# Fitting a helical minibinder to a Gcp-like domain

The site on this Gcp-like domain-containing protein from Candidatus Levybacteria poses a problem of mixed chemistry. Its helices display leucines, alanines and a phenylalanine among lysines, an aspartate and small polar residues. A binder has to cover the greasy parts without burying a charge or hydrogen-bonding group that then has no partner.

The target sequence: MVRLTIDTTDSAQVMVGLCIDEKEDKIVQDVERGNSQKVLLLIDTLLKQNRLHPTEIDEVEVNSGPGSFTGIKVGVSLANALGFALNVPVNGGISAKPKYE

The starting design, a 93-residue minibinder: MSEEEEKKFEELVEELYEIFAKVGKKKGYSDEKVLAAARFLIKEPKKNGEDDEAVKLFLEYLKYYLEEDKGDSAEKFILALLEAVMEQAKKEQ

In silico complex, binder last:
Amino acid sequence: MVRLTIDTTDSAQVMVGLCIDEKEDKIVQDVERGNSQKVLLLIDTLLKQNRLHPTEIDEVEVNSGPGSFTGIKVGVSLANALGFALNVPVNGGISAKPKYE
Amino acid sequence: MSEEEEKKFEELVEELYEIFAKVGKKKGYSDEKVLAAARFLIKEPKKNGEDDEAVKLFLEYLKYYLEEDKGDSAEKFILALLEAVMEQAKKEQ
């Protein structure tokens, strides 16, 4: 079981994580102003560190809020696109719904 | 769907097609199959409530990743997405 986790709700940092059969590996990186574009790069880095291909992801979890409006949109949109493309659940369903309030 | 929404949809499909085509040509996939995959991936998030802004952010992530990656990791990642989407599109036919 490989679970990808994404949390971009904090305007100061990005967290990506992998849970592989209950073992966790994660990256937390401070975000310099508007550097949300790095999330895919961080995910790829984490997959490579664990010798996994993206197709081996079994589910995606994303923090849908509350938190930074722009940050929530970044994480949720990426998680939903990945979940759909890889055909895996996001937050236990078809897609995550942002909670901006 | 309004004419403005249809136009934006087609613009997003074209952007994703260009990204997918870079990796799909190397594997010998036809332009028709790559375009269908791009259209499918853009269409499905909108059915589930994603707006155009969310899709644009996703496309910017893919473009940035391709531009910044000096190896073939971005190409392999995007190819995996393309092939997974192509497989899903076959099921929906």

Structures and outcomes alike are computed, and none has experimental confirmation.

At the outset, binder helix 2 lies against target F84, and the following loop reaches target N80 and K73. Helix 3 brings aromatic rings to target L40, L78 and A81, while helix 4 runs from target K48 to N87. Each round makes replacements in the incumbent, the best design so far, and is judged against it.

## Round 1: Y65A

Binding after Y65A is predicted to be weaker. In binder helix 3, Y65 rests against target L40 and L41 and hydrogen bonds to target D44. Alanine has neither the reach nor a polar group, which probably matters here, although the variant cannot be placed reliably on the target. The starting design remains the incumbent.

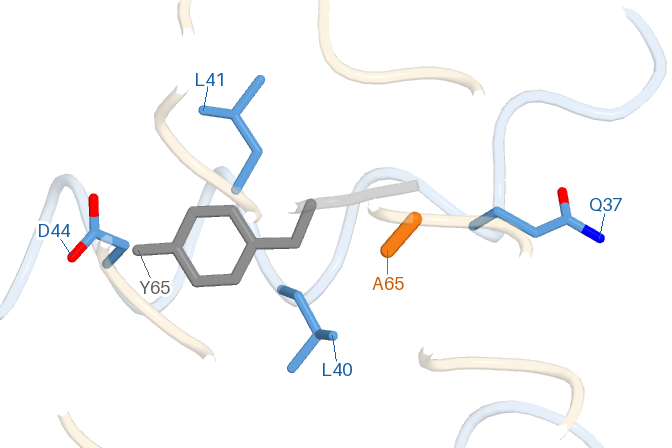
Y65A beside target Q37, L40, L41 and D44, with the old side chain gray, the new one orange and target residues blue. In every panel, a dashed line is a polar contact in that particular model; only those that persist from model to model count as bonds in the text.

## Round 2: D51R and Q88M

In terms of predicted binding, D51R with Q88M is a step backward from the incumbent. Binder D51, in the loop, forms a salt bridge with target K73, and Q88, in helix 4, hydrogen bonds to the backbone of target F84 and A85. Arginine would put like charges together, and methionine lacks the amide. Either could be responsible, and the variant's position is too uncertain to say more. Both are dropped.

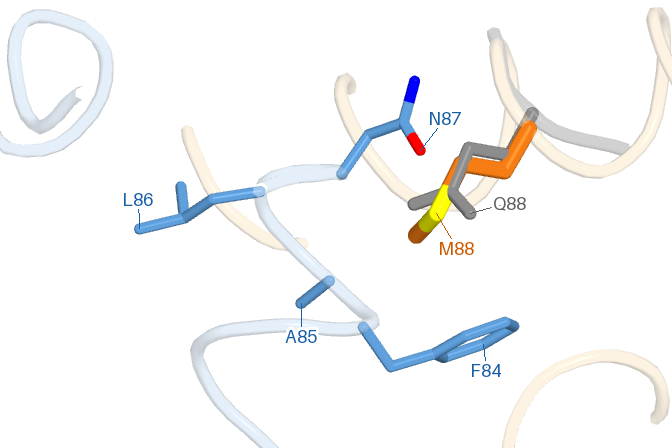
Q88M near target F84, A85, L86 and N87, with the variant laid onto the earlier design's pose.

## Round 3: V34I

For the V34I variant, the predicted affinity holds about steady. Position 34 in binder helix 2 makes no consistent contact with the target as either residue, so the extra carbon presumably has little to act on. Valine stays.

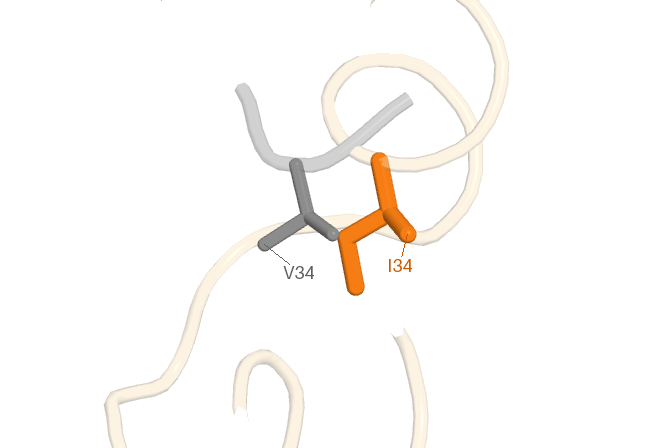
V34I, with no target residue close enough to be drawn.

## Round 4: E50K and L81S

Where E50K and L81S are made, the binder's expected affinity slips. The loop residue E50 hydrogen bonds to target N80, while L81 in binder helix 4 lies against target A85 and L86. Lysine cannot accept a hydrogen bond, and serine gives up most of the leucine's nonpolar surface. No dependable arrangement of the complex emerges, and the two effects cannot be separated. Neither replacement is kept.

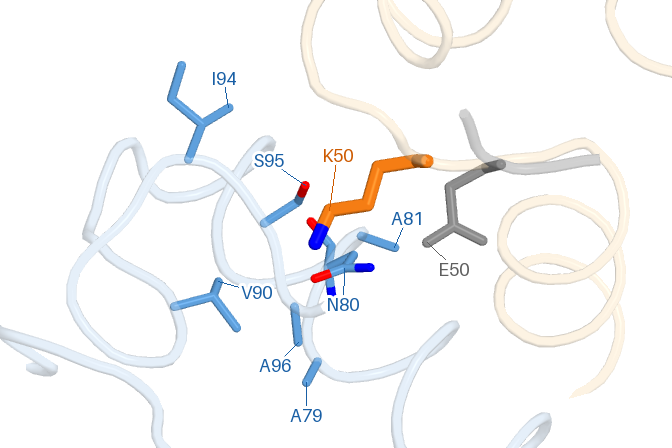
E50K, laid onto the earlier design's pose, among target residues including N80, A81, I94 and S95.

## Round 5: P45Y

It seems that P45Y, placed in the incumbent, is highly favorable to predicted binding. The proline in binder helix 2 has no lasting contact with the target. Tyrosine lays its ring against target A81 and F84 and hydrogen bonds to the backbone of target S77.

Alanine's small side chain leaves room for a ring on a helix surface, so the tyrosine probably fills unused space while satisfying its hydroxyl. Removing a proline may also relax the binder helix. Nearby, binder N48 gains contact with target F84 and binder L41 with target A85, though helix 4 gives up some packing. This variant becomes the incumbent.

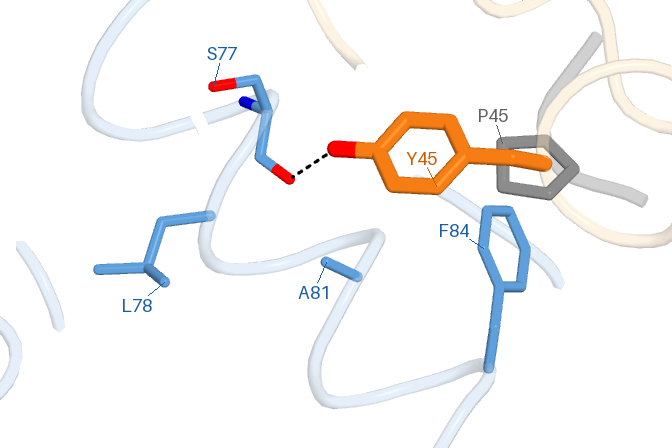
P45Y with target S77, L78, A81 and F84.

## Round 6: A80Q and A84M

Binding after A80Q and A84M is predicted to be much weaker. Both sit in binder helix 4, where A80 touches target P54 and A84 touches target L86. The glutamine meets target T55 instead, and the methionine spans target A85 and L86.

Helix 4 recovers some packing, but binder Y45 and N48 both lose target F84. Added bulk on one helix may lever the other away, though neither replacement can be singled out. The alanines stay.

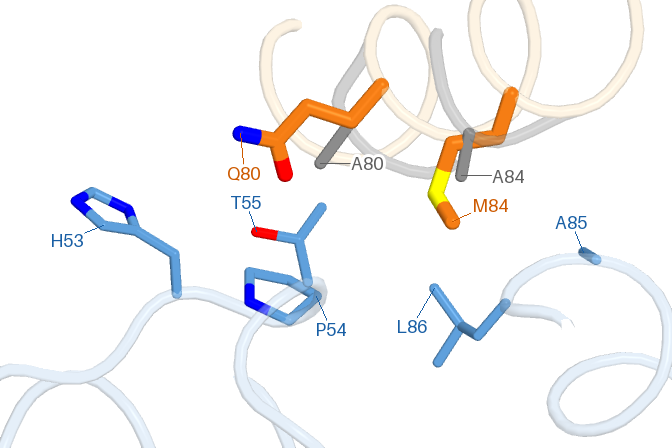
A80Q and A84M beside target H53, P54, T55, A85 and L86.

## Round 7: E50R

In terms of modelled binding, E50R is a long step backward from the incumbent. Binder E50 hydrogen bonds to target N80 and lies against it and F84. Arginine still touches N80, but its hydrogen bond goes to the backbone of target A96, and the salt bridge from binder D51 to target K73 disappears. A long donor seems a poor substitute for a shorter acceptor here, so glutamate is retained.

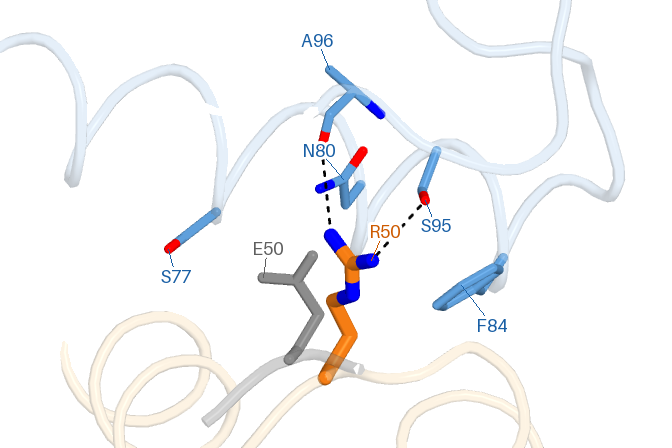
E50R with target S77, N80, F84, S95 and A96.

## Round 8: A54V

For the A54V variant, the computed affinity declines sharply. A54, in binder helix 3, only grazes target K73 and S77. Valine presses against S77, while binder E50 loses its packing against target N80 and binder L41 loses target A85. The gap is probably too narrow for a branched side chain, which is also less comfortable in a helix. Alanine is kept.

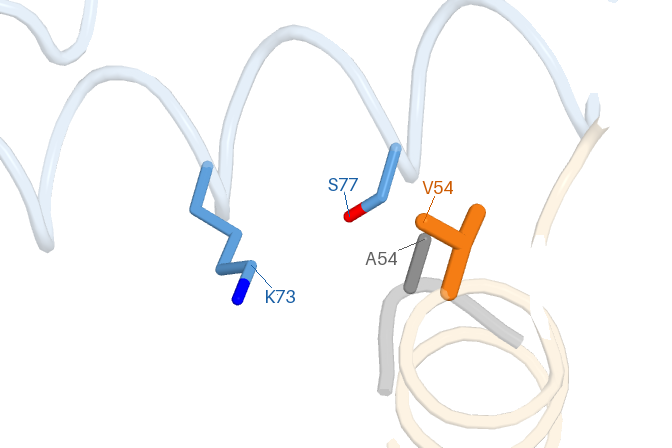
A54V next to target K73 and S77.

## Round 9: S73Y

Where S73Y is made, the predicted affinity falls a long way. In this incumbent, S73 of binder helix 4 makes only glancing contact with target D44 and K48. The tyrosine leans on K48, and contacts shift elsewhere: binder L62 loses target L40 and binder L41 loses target A85, while binder F77 gains target L82. A large ring at this charged edge may disturb how the binder sits. Serine stays.

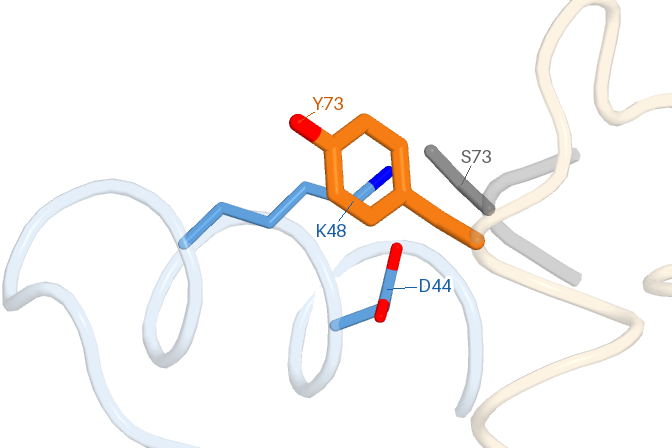
S73Y beside target D44 and K48.

## Round 10: L57D and Y65E

It seems that L57D and Y65E, placed together in the incumbent, favor predicted binding. Both lie in binder helix 3. L57 only rests against target K73, whereas aspartate keeps that contact and adds a salt bridge, as binder D51 loses its own bridge to that lysine.

At position 65, glutamate gives up the tyrosine's hydrogen bond to target D44. It lies against target K38 and L40 and hydrogen bonds to the backbone of target V39 and L40. Backbone NH groups at the start of a helix are natural partners for a carboxylate, so this looks like a helix cap. Alongside round 1, it suggests that the ring is dispensable if another anchor replaces it.

Binder L41 also moves from target A85 to A81, and binder N48 gains a backbone hydrogen bond to target K97. The credit belongs to the pair, and both are carried into the new incumbent.

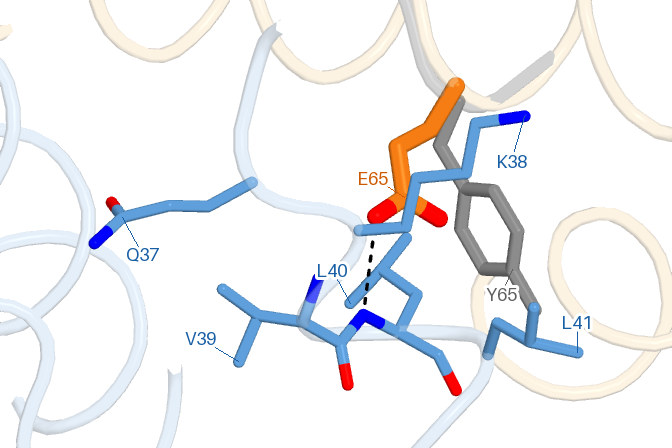
Y65E with target Q37, K38, V39, L40 and L41, the old binder laid onto the new pose.

## Round 11: E50R with D57 and E65 present

Binding after E50R in this background is predicted to be far weaker. The glutamate's hydrogen bond to target N80 goes, and arginine finds no stable partner on the target. Binder N48 also loses target F84 and K97. The D51 salt bridge is already absent, so its loss cannot be the general explanation, and the missing bond to N80 is a likelier common cause. E50 stays.

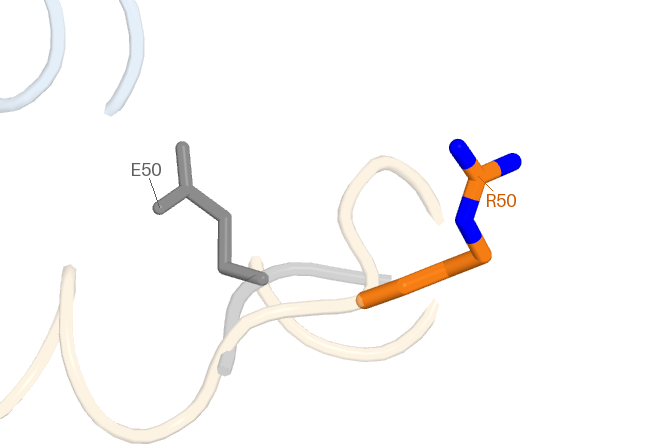
E50R, with the old binder laid onto the new pose and no target residue near enough to draw.

## Round 12: L41F

In terms of expected binding, L41F is a large step backward from the incumbent. In binder helix 2, either side chain contacts target A81 and F84, so the difference shows in the neighbors. Binder Y45 leaves target S77 for N80 and the backbone of A81, and binder N48 trades target F84 for I94. The larger ring probably crowds the tyrosine out of its preferred seat. Leucine is retained.

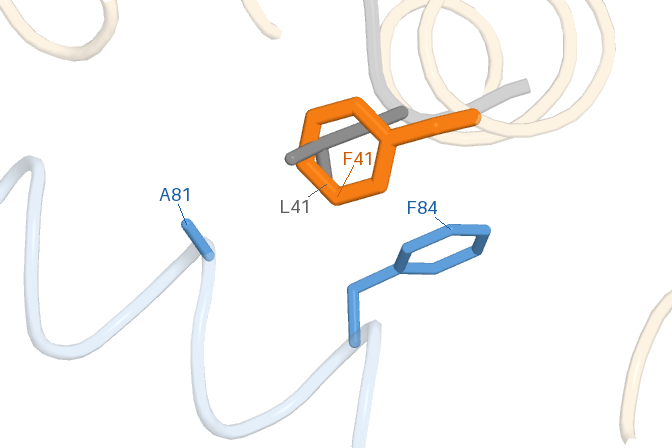
L41F against target A81 and F84.

## Round 13: E65T

For the E65T variant, the modelled affinity declines steeply. Threonine still touches target L40, but loses target K38 and the hydrogen bonds to the backbone of V39 and L40. Binder Y64 also lets go of target S36. Threonine is presumably too short to cap the target helix, and alanine in round 1 likewise lacks the reach for a hydrogen bond. This shows glutamate favored over threonine, without settling its share of the gain in round 10. E65 stays.

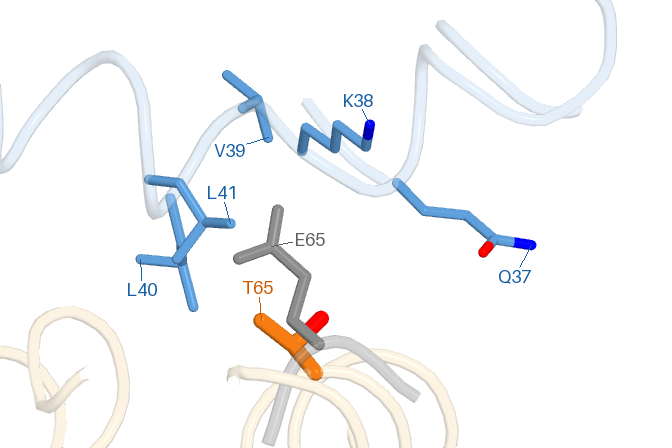
E65T beside target Q37, K38, V39, L40 and L41.

## Round 14: E44K

Where E44K is made, the binder's predicted affinity climbs. Glutamate and lysine at this position in binder helix 2 both lie against target F84, and the only loss elsewhere is the packing of binder Q88 on target A85. The contacts do not explain the gain. Lysine's longer hydrocarbon stem, or its positive charge, might suit the aromatic ring better. The variant becomes the incumbent.

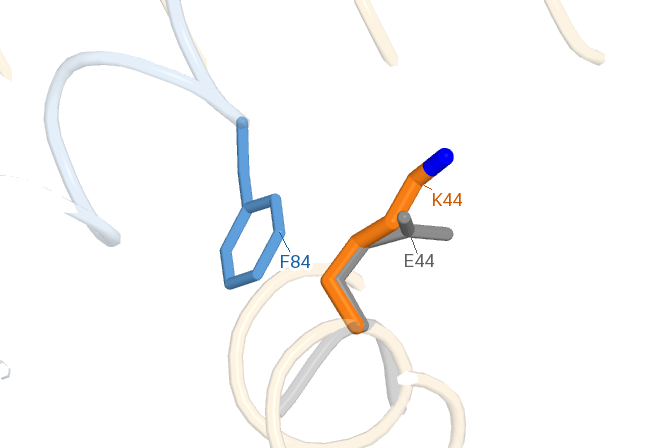
E44K next to target F84.

## Round 15: E50R with K44 present

It seems that E50R, placed in this incumbent, is strongly unfavorable to predicted binding. Binder E50 now hydrogen bonds to both target S77 and N80. Arginine makes neither bond and lies against target F84, while binder A54 loses target K73. In each background arginine behaves differently, yet it never keeps the hydrogen bond to N80. Glutamate is kept.

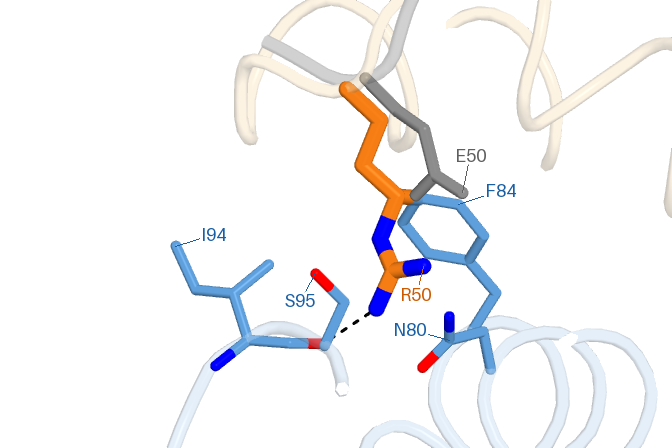
E50R near target N80, F84, I94 and S95, with the old binder laid onto the new pose.

## Round 16: F77L

Binding after F77L is predicted to be about the same. F77, in binder helix 4, covers target L40, I43, L78 and L82. Leucine keeps L40 and I43, loses the other two and touches target D44. This patch apparently accepts a sizeable nonpolar side chain without needing a ring. With no clear gain, phenylalanine stays.

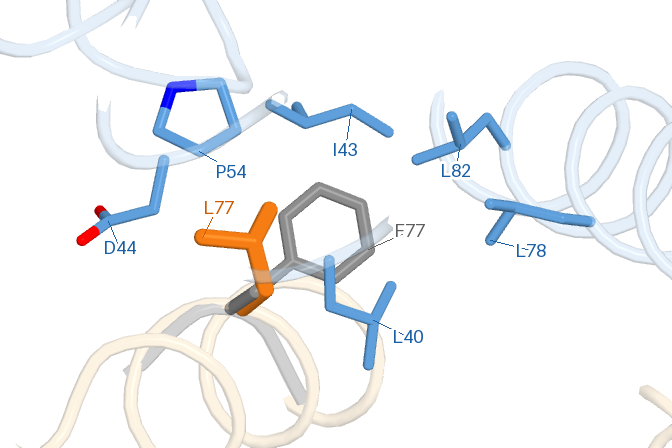
F77L among target L40, I43, D44, P54, L78 and L82.

## The final design

The best design is the incumbent from round 14, carrying E44K, P45Y, L57D and Y65E. It is predicted to bind far better than the starting design, and its interface is modelled with confidence.

Its sequence: MSEEEEKKFEELVEELYEIFAKVGKKKGYSDEKVLAAARFLIKKYKKNGEDDEAVKDFLEYLKYELEEDKGDSAEKFILALLEAVMEQAKKEQ

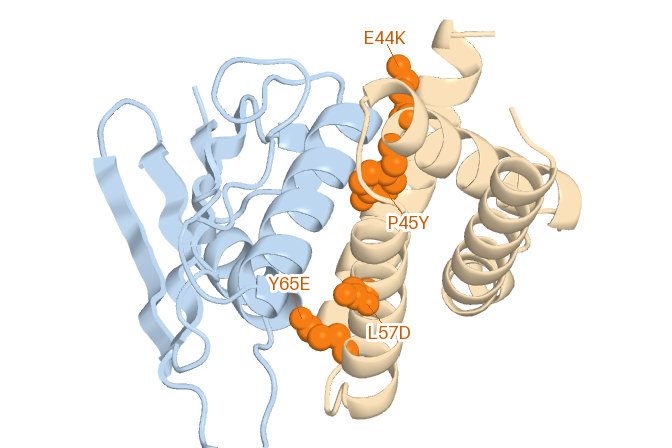
The final complex, with the target pale blue, the binder pale orange and side chains that differ from the start as orange spheres.

## What this target wants from a binder

The predictions favor close nonpolar cover over target A81 and F84. Tyrosine at binder position 45, which also reaches the backbone of target S77, gives the clearest single gain. Beside it, leucine is preferred to phenylalanine at 41, and lysine to glutamate at 44. Binder F77 covers the patch around target L40 and I43, where leucine does about as well. Binder F58 and Y61 also contact the target, but their importance is untested.

Around this core, the predictions favor well-placed carboxylates: binder E50 for target S77 and N80, binder E65 for the backbone of target V39 and L40, and binder D57 for target K73, though D57 is tested only together with E65.

They disfavor arginine at binder position 50, short side chains at 65, and added bulk at 54, at 73, or at 80 and 84 together. Several of those larger residues make a new contact of their own, yet appear to unseat more useful ones elsewhere.